A lone tryptophan, carried on a helix near the end of the chain, stands out among the leucines and charged side chains of this site on septicolysin. Facing it is a helical minibinder of 78 residues. Every structure here is computed, and every effect on binding is judged from those predictions rather than measured.

The target, possibly one domain of the protein, is: MKLAEALLLRSDMQTKLASLQQRINSNILVQEGDTPSEDPNQLIQEASAVNRELHDLIQRIHATNAQAAASNGKKLLELIIERDALTSQHRILQQAIDNSRRENGRYSSSEIRWIKTISVADIQKQADDISKQLRQNNLEIQASNWQVDLI

The binder starts as: QSEEEEDEAYQKIFKDMLEYFKRKVKRARKSGGSKEKIERIFRLFERAVKKFLKLFDKDLAKLLKDLYKNFSKKLKNQ

This is the structural model for those sequences.
Amino acid sequence: MKLAEALLLRSDMQTKLASLQQRINSNILVQEGDTPSEDPNQLIQEASAVNRELHDLIQRIHATNAQAAASNGKKLLELIIERDALTSQHRILQQAIDNSRRENGRYSSSEIRWIKTISVADIQKQADDISKQLRQNNLEIQASNWQVDLI
Amino acid sequence: QSEEEEDEAYQKIFKDMLEYFKRKVKRARKSGGSKEKIERIFRLFERAVKKFLKLFDKDLAKLLKDLYKNFSKKLKNQ
């Protein structure tokens, strides 16, 4: 199966496991005289099987990410790390921009105003450049996910 | 690179995804796959396309979504 398929199946199994947990929680304790709508023992057995399959899939995904090469010659793991680094840097800059727009209507007792200590326009330009790099990086990851087979 | 070059590269990936989807449905039908198995393939690729279309602006995403719906409908009726 393609790596992109495996990533979607992982998400499906995570969602199924969360649903099974919620069904266990709803049936494990009932008021005296009531019967649970579903058997918690059967739900736990099903959840345990899904959990084993999920973690086998996760192991194969990690092995594939570590071994596979993208069309540009980089390893897929390198592209994923680059994405995470770019995403983190974008968040750093965006938080700085958001805090430069802080609506603090409270002045000190002397009516001292808040001032910006760096060029917000320059930070915005850097954040925009990172967004462009993320789009290019995401293109390479998506291309690889649909070309690479899960090992 | 230019925005047009990036859009062409993304559209190529989209076409490759749809061809893989078609091959996967055809193999499942030829191997005597259950209706449930084939329906799971369709649901998986619906989600794949939905996630992929988030990479485009609203107008291009709508165009590609309509192309996918026509492609999926034809494939379902085969």

The binder's first two helices lie against segments from both ends of the target sequence, one including Glu5, Leu8 and Asp12, the other Arg135, Leu139 and that tryptophan, Trp146. Each round mutates the working design, the best binder so far, and is compared with it.

What is your best estimate: does Tyr20→Phe strengthen, weaken or preserve binding? It weakens it greatly, by this prediction. Tyr20, on the binder's first helix, rests against the target's Lys2, Glu5 and Trp146 and hydrogen-bonds to Glu5. With phenylalanine, the binder finds no reliable placement. Since only the hydroxyl is removed, that hydrogen bond probably helps anchor the complex.

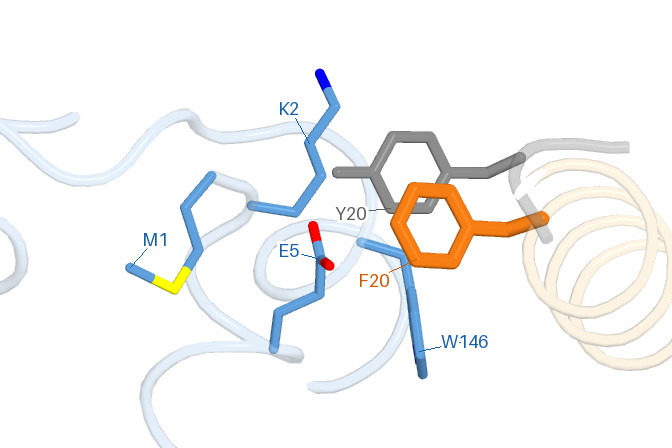
Tyr20→Phe beside the target's Lys2, Glu5 and Trp146, with the old side chain gray, the new one orange and target residues blue. The close-ups each come from a single predicted structure, whose polar contacts are dashed; only those that persist from model to model count as bonds in the text.

Do Gln1→Trp and Tyr20→Asp together tend to improve or spoil binding? They spoil it badly in the prediction, leaving no dependable complex. Gln1, at the binder's tip, only grazes the target's Gln136. Aspartate at 20 gives up both ring and hydroxyl and brings a negative charge toward the target's Glu5, making it the likelier cause, though this pair cannot settle that.

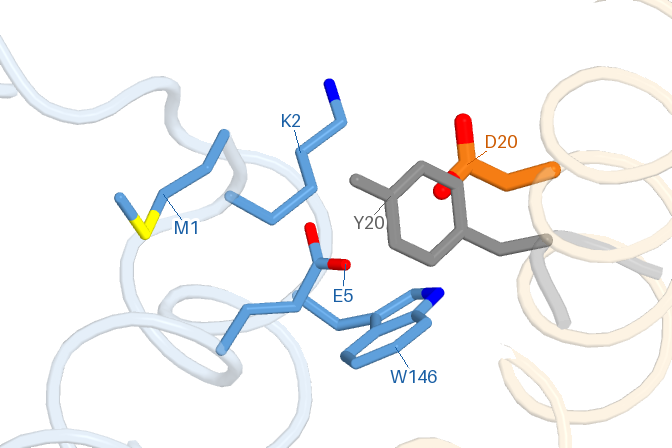
Tyr20→Asp with the target's Lys2, Glu5 and Trp146.

Could we order Phe52→Leu without worrying about losing binding? Yes, predicted binding holds steady. Phe52, on the second helix, just brushes the target's Gln142, and leucine makes no lasting contact. Elsewhere, the binder's Tyr10 loses its hydrogen bonds to the target backbone while Asp16 gains one to the target's Gln147. With no net gain, we keep the starting design.

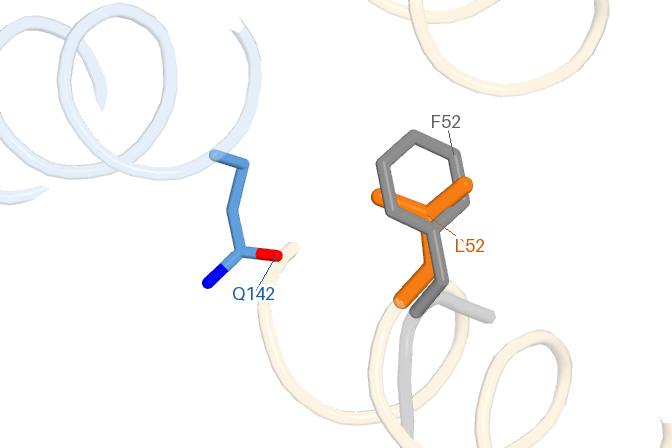
Phe52→Leu near the target's Gln142.

Is binding diminished in the variant with Ala9→Glu and Ala48→Glu? Yes, the computed loss is large, and no convincing complex forms. Ala9, on the first helix, sits against the target's Leu139, and Ala48, on the second, against its Trp146. Pressing larger, charged groups onto these nonpolar surfaces probably costs both room and hydration, but we cannot divide the blame.

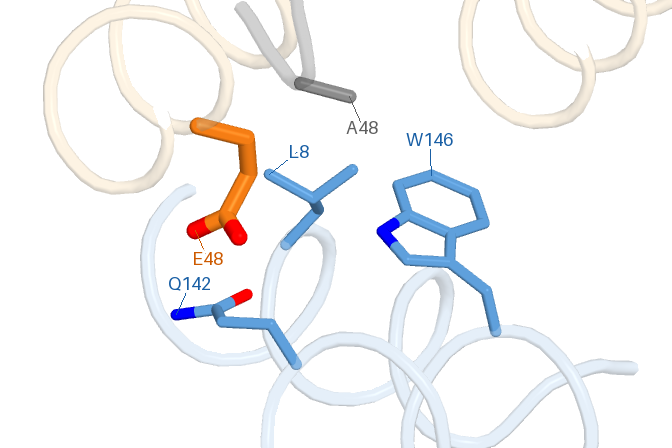
Ala48→Glu among the target's Leu8, Gln142 and Trp146.

Should Lys24→Gly be avoided? Yes, predicted binding drops sharply. Lys24, one turn beyond Tyr20, lies along the target's Glu5 and forms a salt bridge with it. With glycine, the binder's position becomes uncertain. The lost charge pair may be responsible, or glycine's flexibility may loosen the helix.

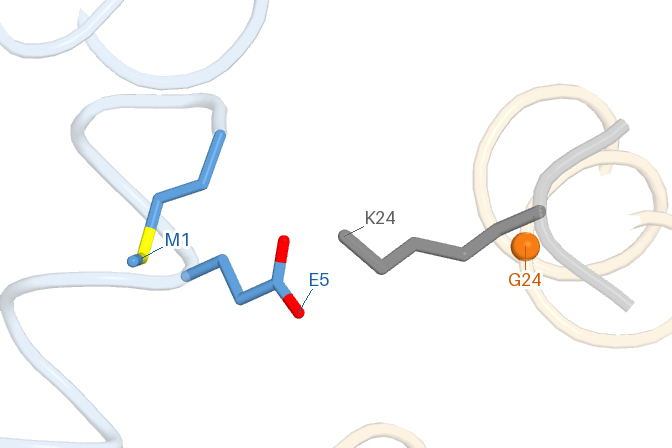
Lys24→Gly beside the target's Met1 and Glu5.

How would you estimate the effect of Met17→Trp with Arg47→Met? They weaken binding severely, by this estimate, and no trustworthy arrangement emerges. Met17, on the first helix, touches the target's Trp146, where a rigid double ring may not fit. Arg47, on the second, forms a salt bridge with the target's Asp12 that methionine cannot make. This round alone cannot separate the two effects.

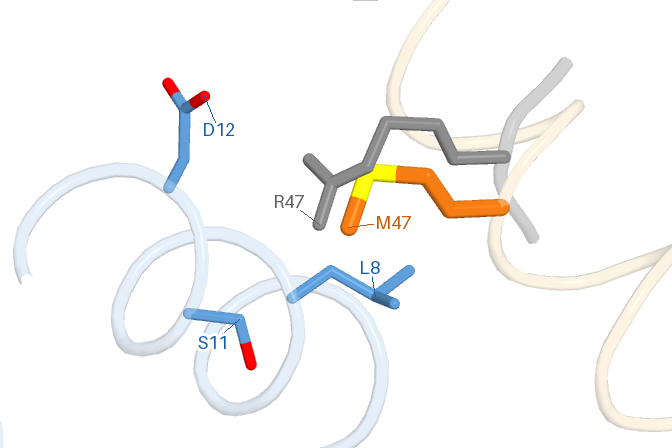
Arg47→Met with the target's Leu8, Ser11 and Asp12.

Does the pairing of Glu6→Arg and Tyr10→Ile tend to help or harm binding? It seems to do neither in the model, so it is not kept. Both sit early in the first helix. Glu6 has a salt bridge with the target's Arg135, whereas arginine merely skims Leu139. Isoleucine retains Tyr10's contact with that leucine but loses its hydrogen bonds to the backbone of Arg135 and Leu139. The binder's Phe56 now reaches Leu139 too, perhaps compensating. These polar links appear less critical than those around the target's Glu5.

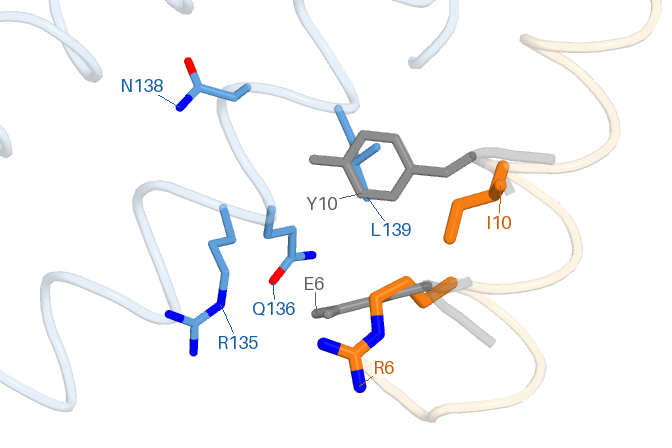
Tyr10→Ile and Glu6→Arg facing the target's Arg135, Gln136, Asn138 and Leu139.

Can we order Glu6→Gln with Ala48→Met and expect to keep our binding? No, it is predicted to drop. Glutamine gives up the salt bridge to the target's Arg135, leaving faint contact with Gln136 and Leu139. Methionine extends alanine's reach from the target's Trp146 to Ala4, Glu5 and Leu8. Yet the binder's Tyr20 leaves Trp146, and its Ile13 leaves Leu139. Added bulk may be prying the surfaces apart, although neither mutation is tested alone.

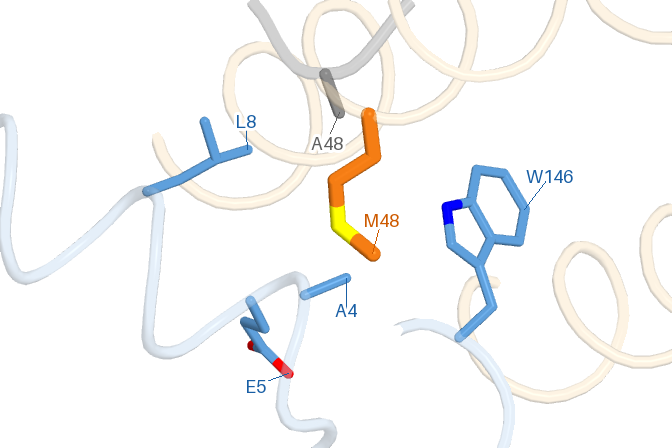
Ala48→Met among the target's Ala4, Glu5, Leu8 and Trp146.

Does the Leu55→Glu variant show diminished binding? No, predicted binding is about the same. Leu55, late in the second helix, leans on the target's Gln142; glutamate instead hydrogen-bonds to Asn138. This polar edge apparently accepts either kind of side chain, and the working design stays as it is.

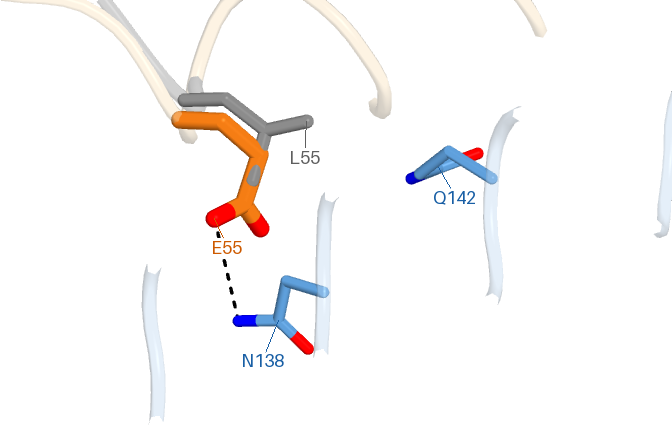
Leu55→Glu beside the target's Asn138 and Gln142.

Should we avoid combining Ala9→Val and Leu55→Ala? Yes, modelled binding falls. Valine still meets the target's Leu139, as Ala9 does, but the shortened residue 55 leaves Gln142 and scarcely reaches Arg135. The binder's Tyr10 loses its hydrogen bonds to the target backbone, and Ile13 loses Leu139. Valine may nudge the first helix out of position, though the lost leucine could also contribute.

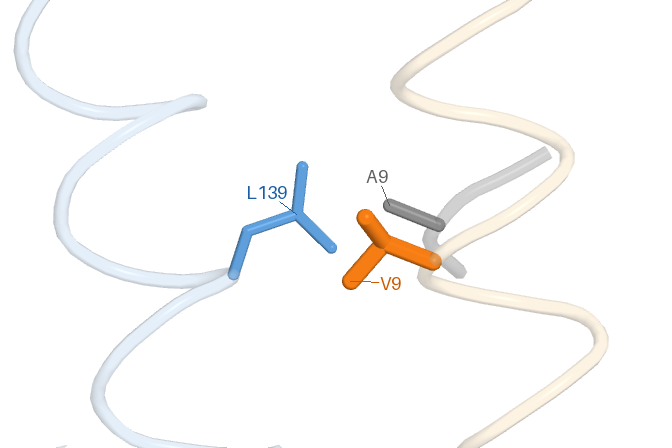
Ala9→Val against the target's Leu139.

Would you estimate that Gln1→Trp alone strengthens, weakens or preserves binding? It preserves it, by this estimate. Tryptophan turns a glancing contact with the target's Gln136 into a fuller one, but brings no benefit at this presumably mobile tip and is not kept. That points to Tyr20→Asp as the source of the earlier loss.

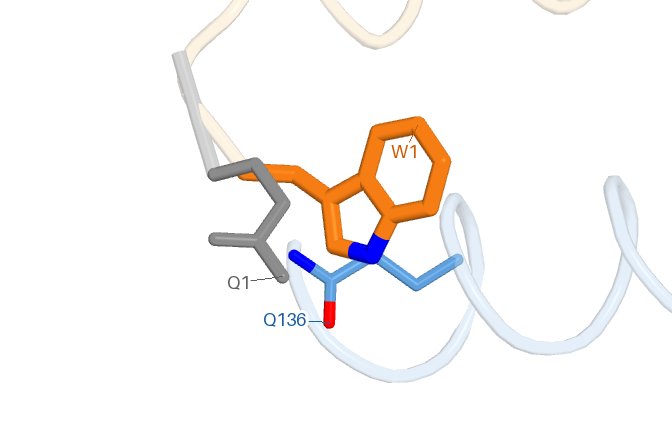
Gln1→Trp beside the target's Gln136.

Does Ile13→Phe tend to improve or spoil binding? It tends to spoil it in the prediction. Ile13, midway along the first helix, fits against the target's Leu139 and Ala143; phenylalanine keeps only Ala143. The binder's Leu55 and Phe56 pick up Leu139, but its Ala9 loses that contact and its Glu6 loses the bridge to Arg135. The ring seems too bulky to preserve the original seating.

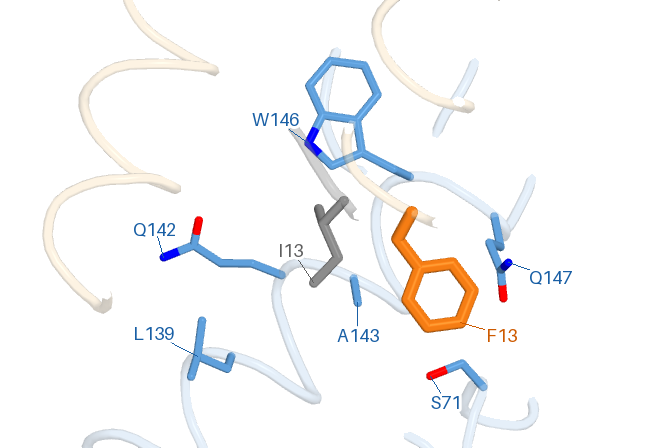
Ile13→Phe near the target's Leu139, Gln142, Ala143 and Trp146.

Could we order Met17→Tyr with Arg47→Val without concern for binding? No, a steep drop is predicted, with no credible docking. Again a ring replaces the flexible methionine beside the target's Trp146, and again the salt bridge to its Asp12 is removed. Valine is also a poorer helix former than arginine. With both positions changed, the cause remains open.

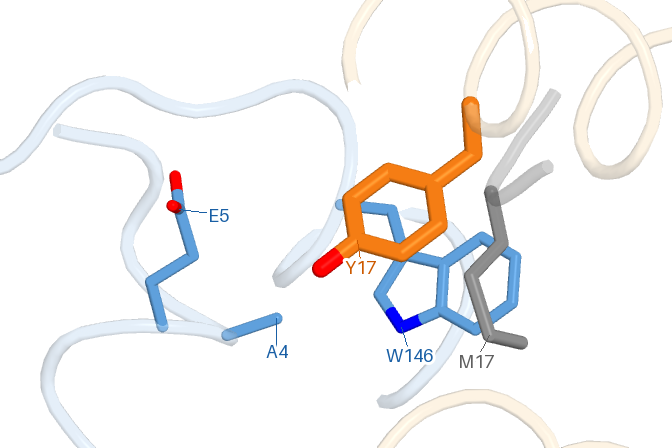
Met17→Tyr with the target's Ala4, Glu5 and Trp146.

Is binding diminished with Glu6→Ile? No, it is predicted to be enhanced, and this becomes the working design. The salt bridge to the target's Arg135 gives way to close contact with the same residue, while the binder's Tyr10 gains a hydrogen bond to the target's Asn138. Arginine has a hydrocarbon stem beneath its charged tip, which plausibly suits isoleucine. Neither arginine nor glutamine at position 6 made this contact in the earlier pairs.

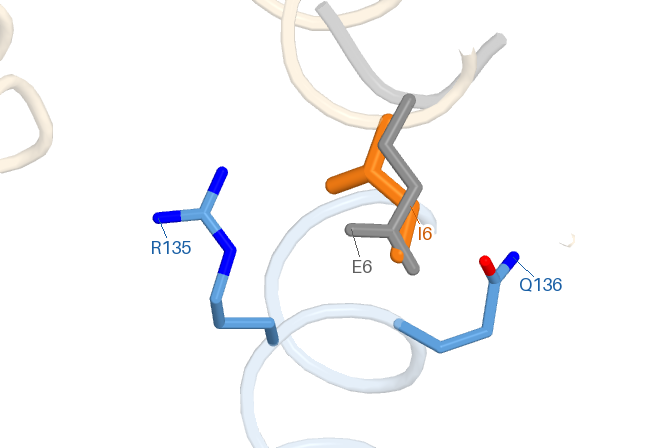
Glu6→Ile beside the target's Arg135 and Gln136.

Should Glu3→Arg with Lys24→Ile be avoided? Yes, computed binding drops drastically, and the complex is no longer well defined. In the working design, Glu3, near the start of the first helix, forms a salt bridge with the target's Arg135, so arginine sets like charges together. Isoleucine removes Lys24's bridge to the target's Glu5. Either could be costly, and the result echoes the earlier loss of Lys24.

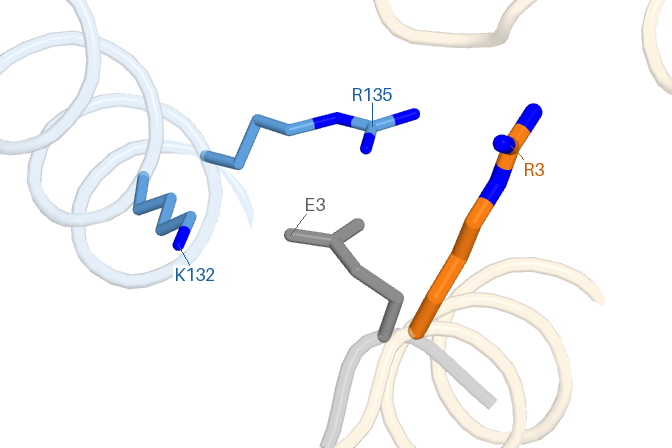
Glu3→Arg facing the target's Lys132 and Arg135.

What is your estimate for Leu44→Pro together with Ala48→Pro? They weaken binding greatly, by this estimate, and the binder has no settled position. Leu44 contacts the target's Glu5 and Leu8, and Ala48 its Trp146. Proline lacks the backbone hydrogen that a helix needs, so two of them a turn apart probably disrupt the second helix itself.

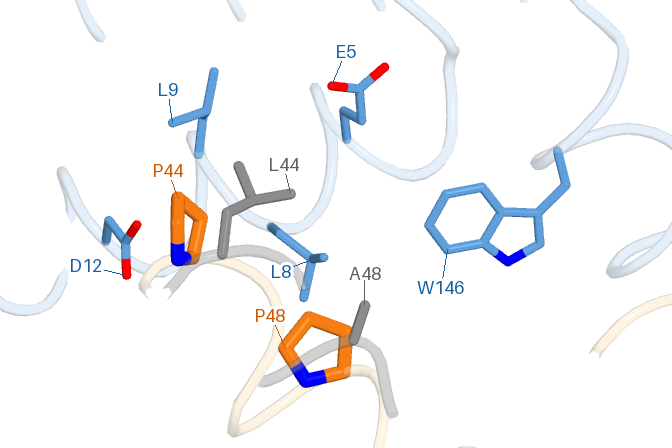
Leu44→Pro and Ala48→Pro laid onto the earlier design's pose, with the target's Glu5, Leu8, Leu9, Asp12 and Trp146.

Does Ala9→Val, now alone and with Ile6 in place, tend to improve or spoil binding? It spoils it badly in the model. Alanine's contact with the target's Leu139 disappears, and valine finds no stable partner. The binder's Tyr10 abandons its hydrogen bonds to the target's Arg135 and Asn138 and engages Glu140 and Ala143. This suggests that the helix slides, and that position 9 has little spare room.

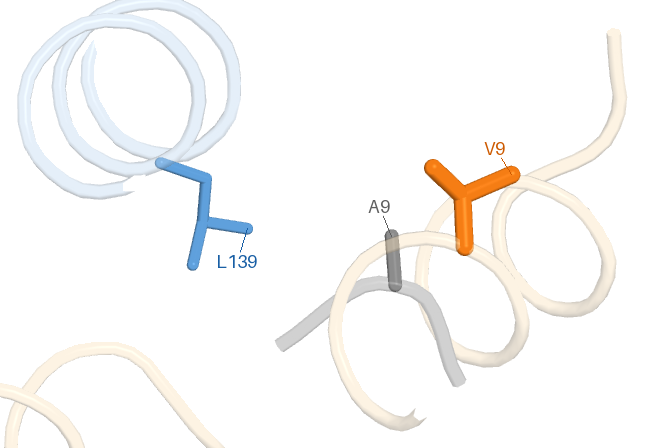
Ala9→Val near the target's Leu139.

Can we order Arg47→Met with Lys62→Arg without worrying about binding? Yes, binding is predicted to improve, and both mutations join the working design. Arg47 has a salt bridge to the target's Asp12 and a hydrogen bond to the backbone of Leu8; methionine exchanges these for nonpolar contact with Leu8. The binder's Ile13 and Phe21 gain contact with the target's Trp146, while Phe45 loses it. Residue 62, on the third helix, has no lasting target contact before or after. Methionine is thus the more obvious explanation, but the pair shares the credit. Its acceptance here also casts suspicion on Met17→Trp in the earlier pairing.

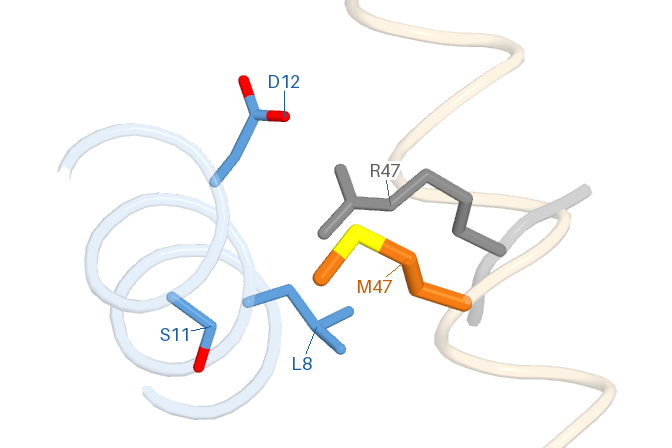
Arg47→Met beside the target's Leu8, Ser11 and Asp12.

The best design overall carries Glu6→Ile, Arg47→Met and Lys62→Arg. Its predicted binding is far better than the starting design's, and its interface is modelled with confidence.

Its sequence is: QSEEEIDEAYQKIFKDMLEYFKRKVKRARKSGGSKEKIERIFRLFEMAVKKFLKLFDKDLARLLKDLYKNFSKKLKNQ

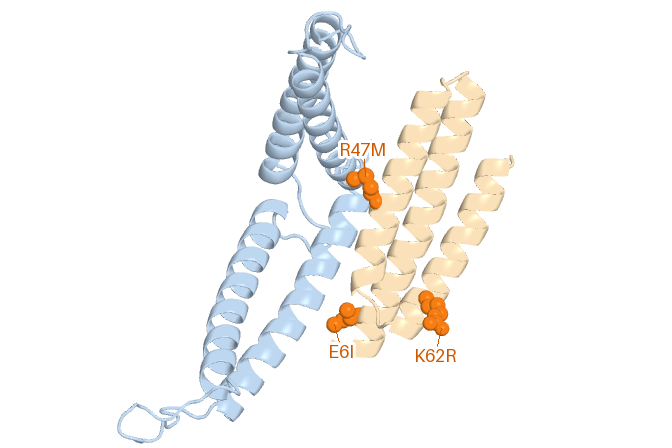
The final complex, with the target pale blue, the binder pale orange and the side chains that differ from the start as orange spheres.

So what does this target want from a binder? The predictions favor a snug nonpolar surround for its Trp146, supplied by the binder's Ile13, Met17, Tyr20, Phe21, Ala48 and Phe52. At the target's Glu5, they favor tyrosine at 20, hydroxyl included, and a positive lysine at 24. The target's Leu139 is best met by a small alanine at 9, with Tyr10 alongside, and its Leu8 by nonpolar chains such as Leu44 and Met47.

The predictions also favor isoleucine at 6 against the target's Arg135, whose charge is met by the binder's Glu3 and Asp7. The target's Asp12 likewise has a partner in the binder's Arg43, which may explain why Arg47 can be spared. Positions 1, 52 and 55 tolerate the single changes tried.

The modelled outcomes argue against extra bulk at 9 and 13 and against stripping the partners from the target's Glu5. On the less direct evidence of paired mutations, they also discourage rings at 17, large or charged side chains at 48, a positive charge at 3 and prolines within the second helix.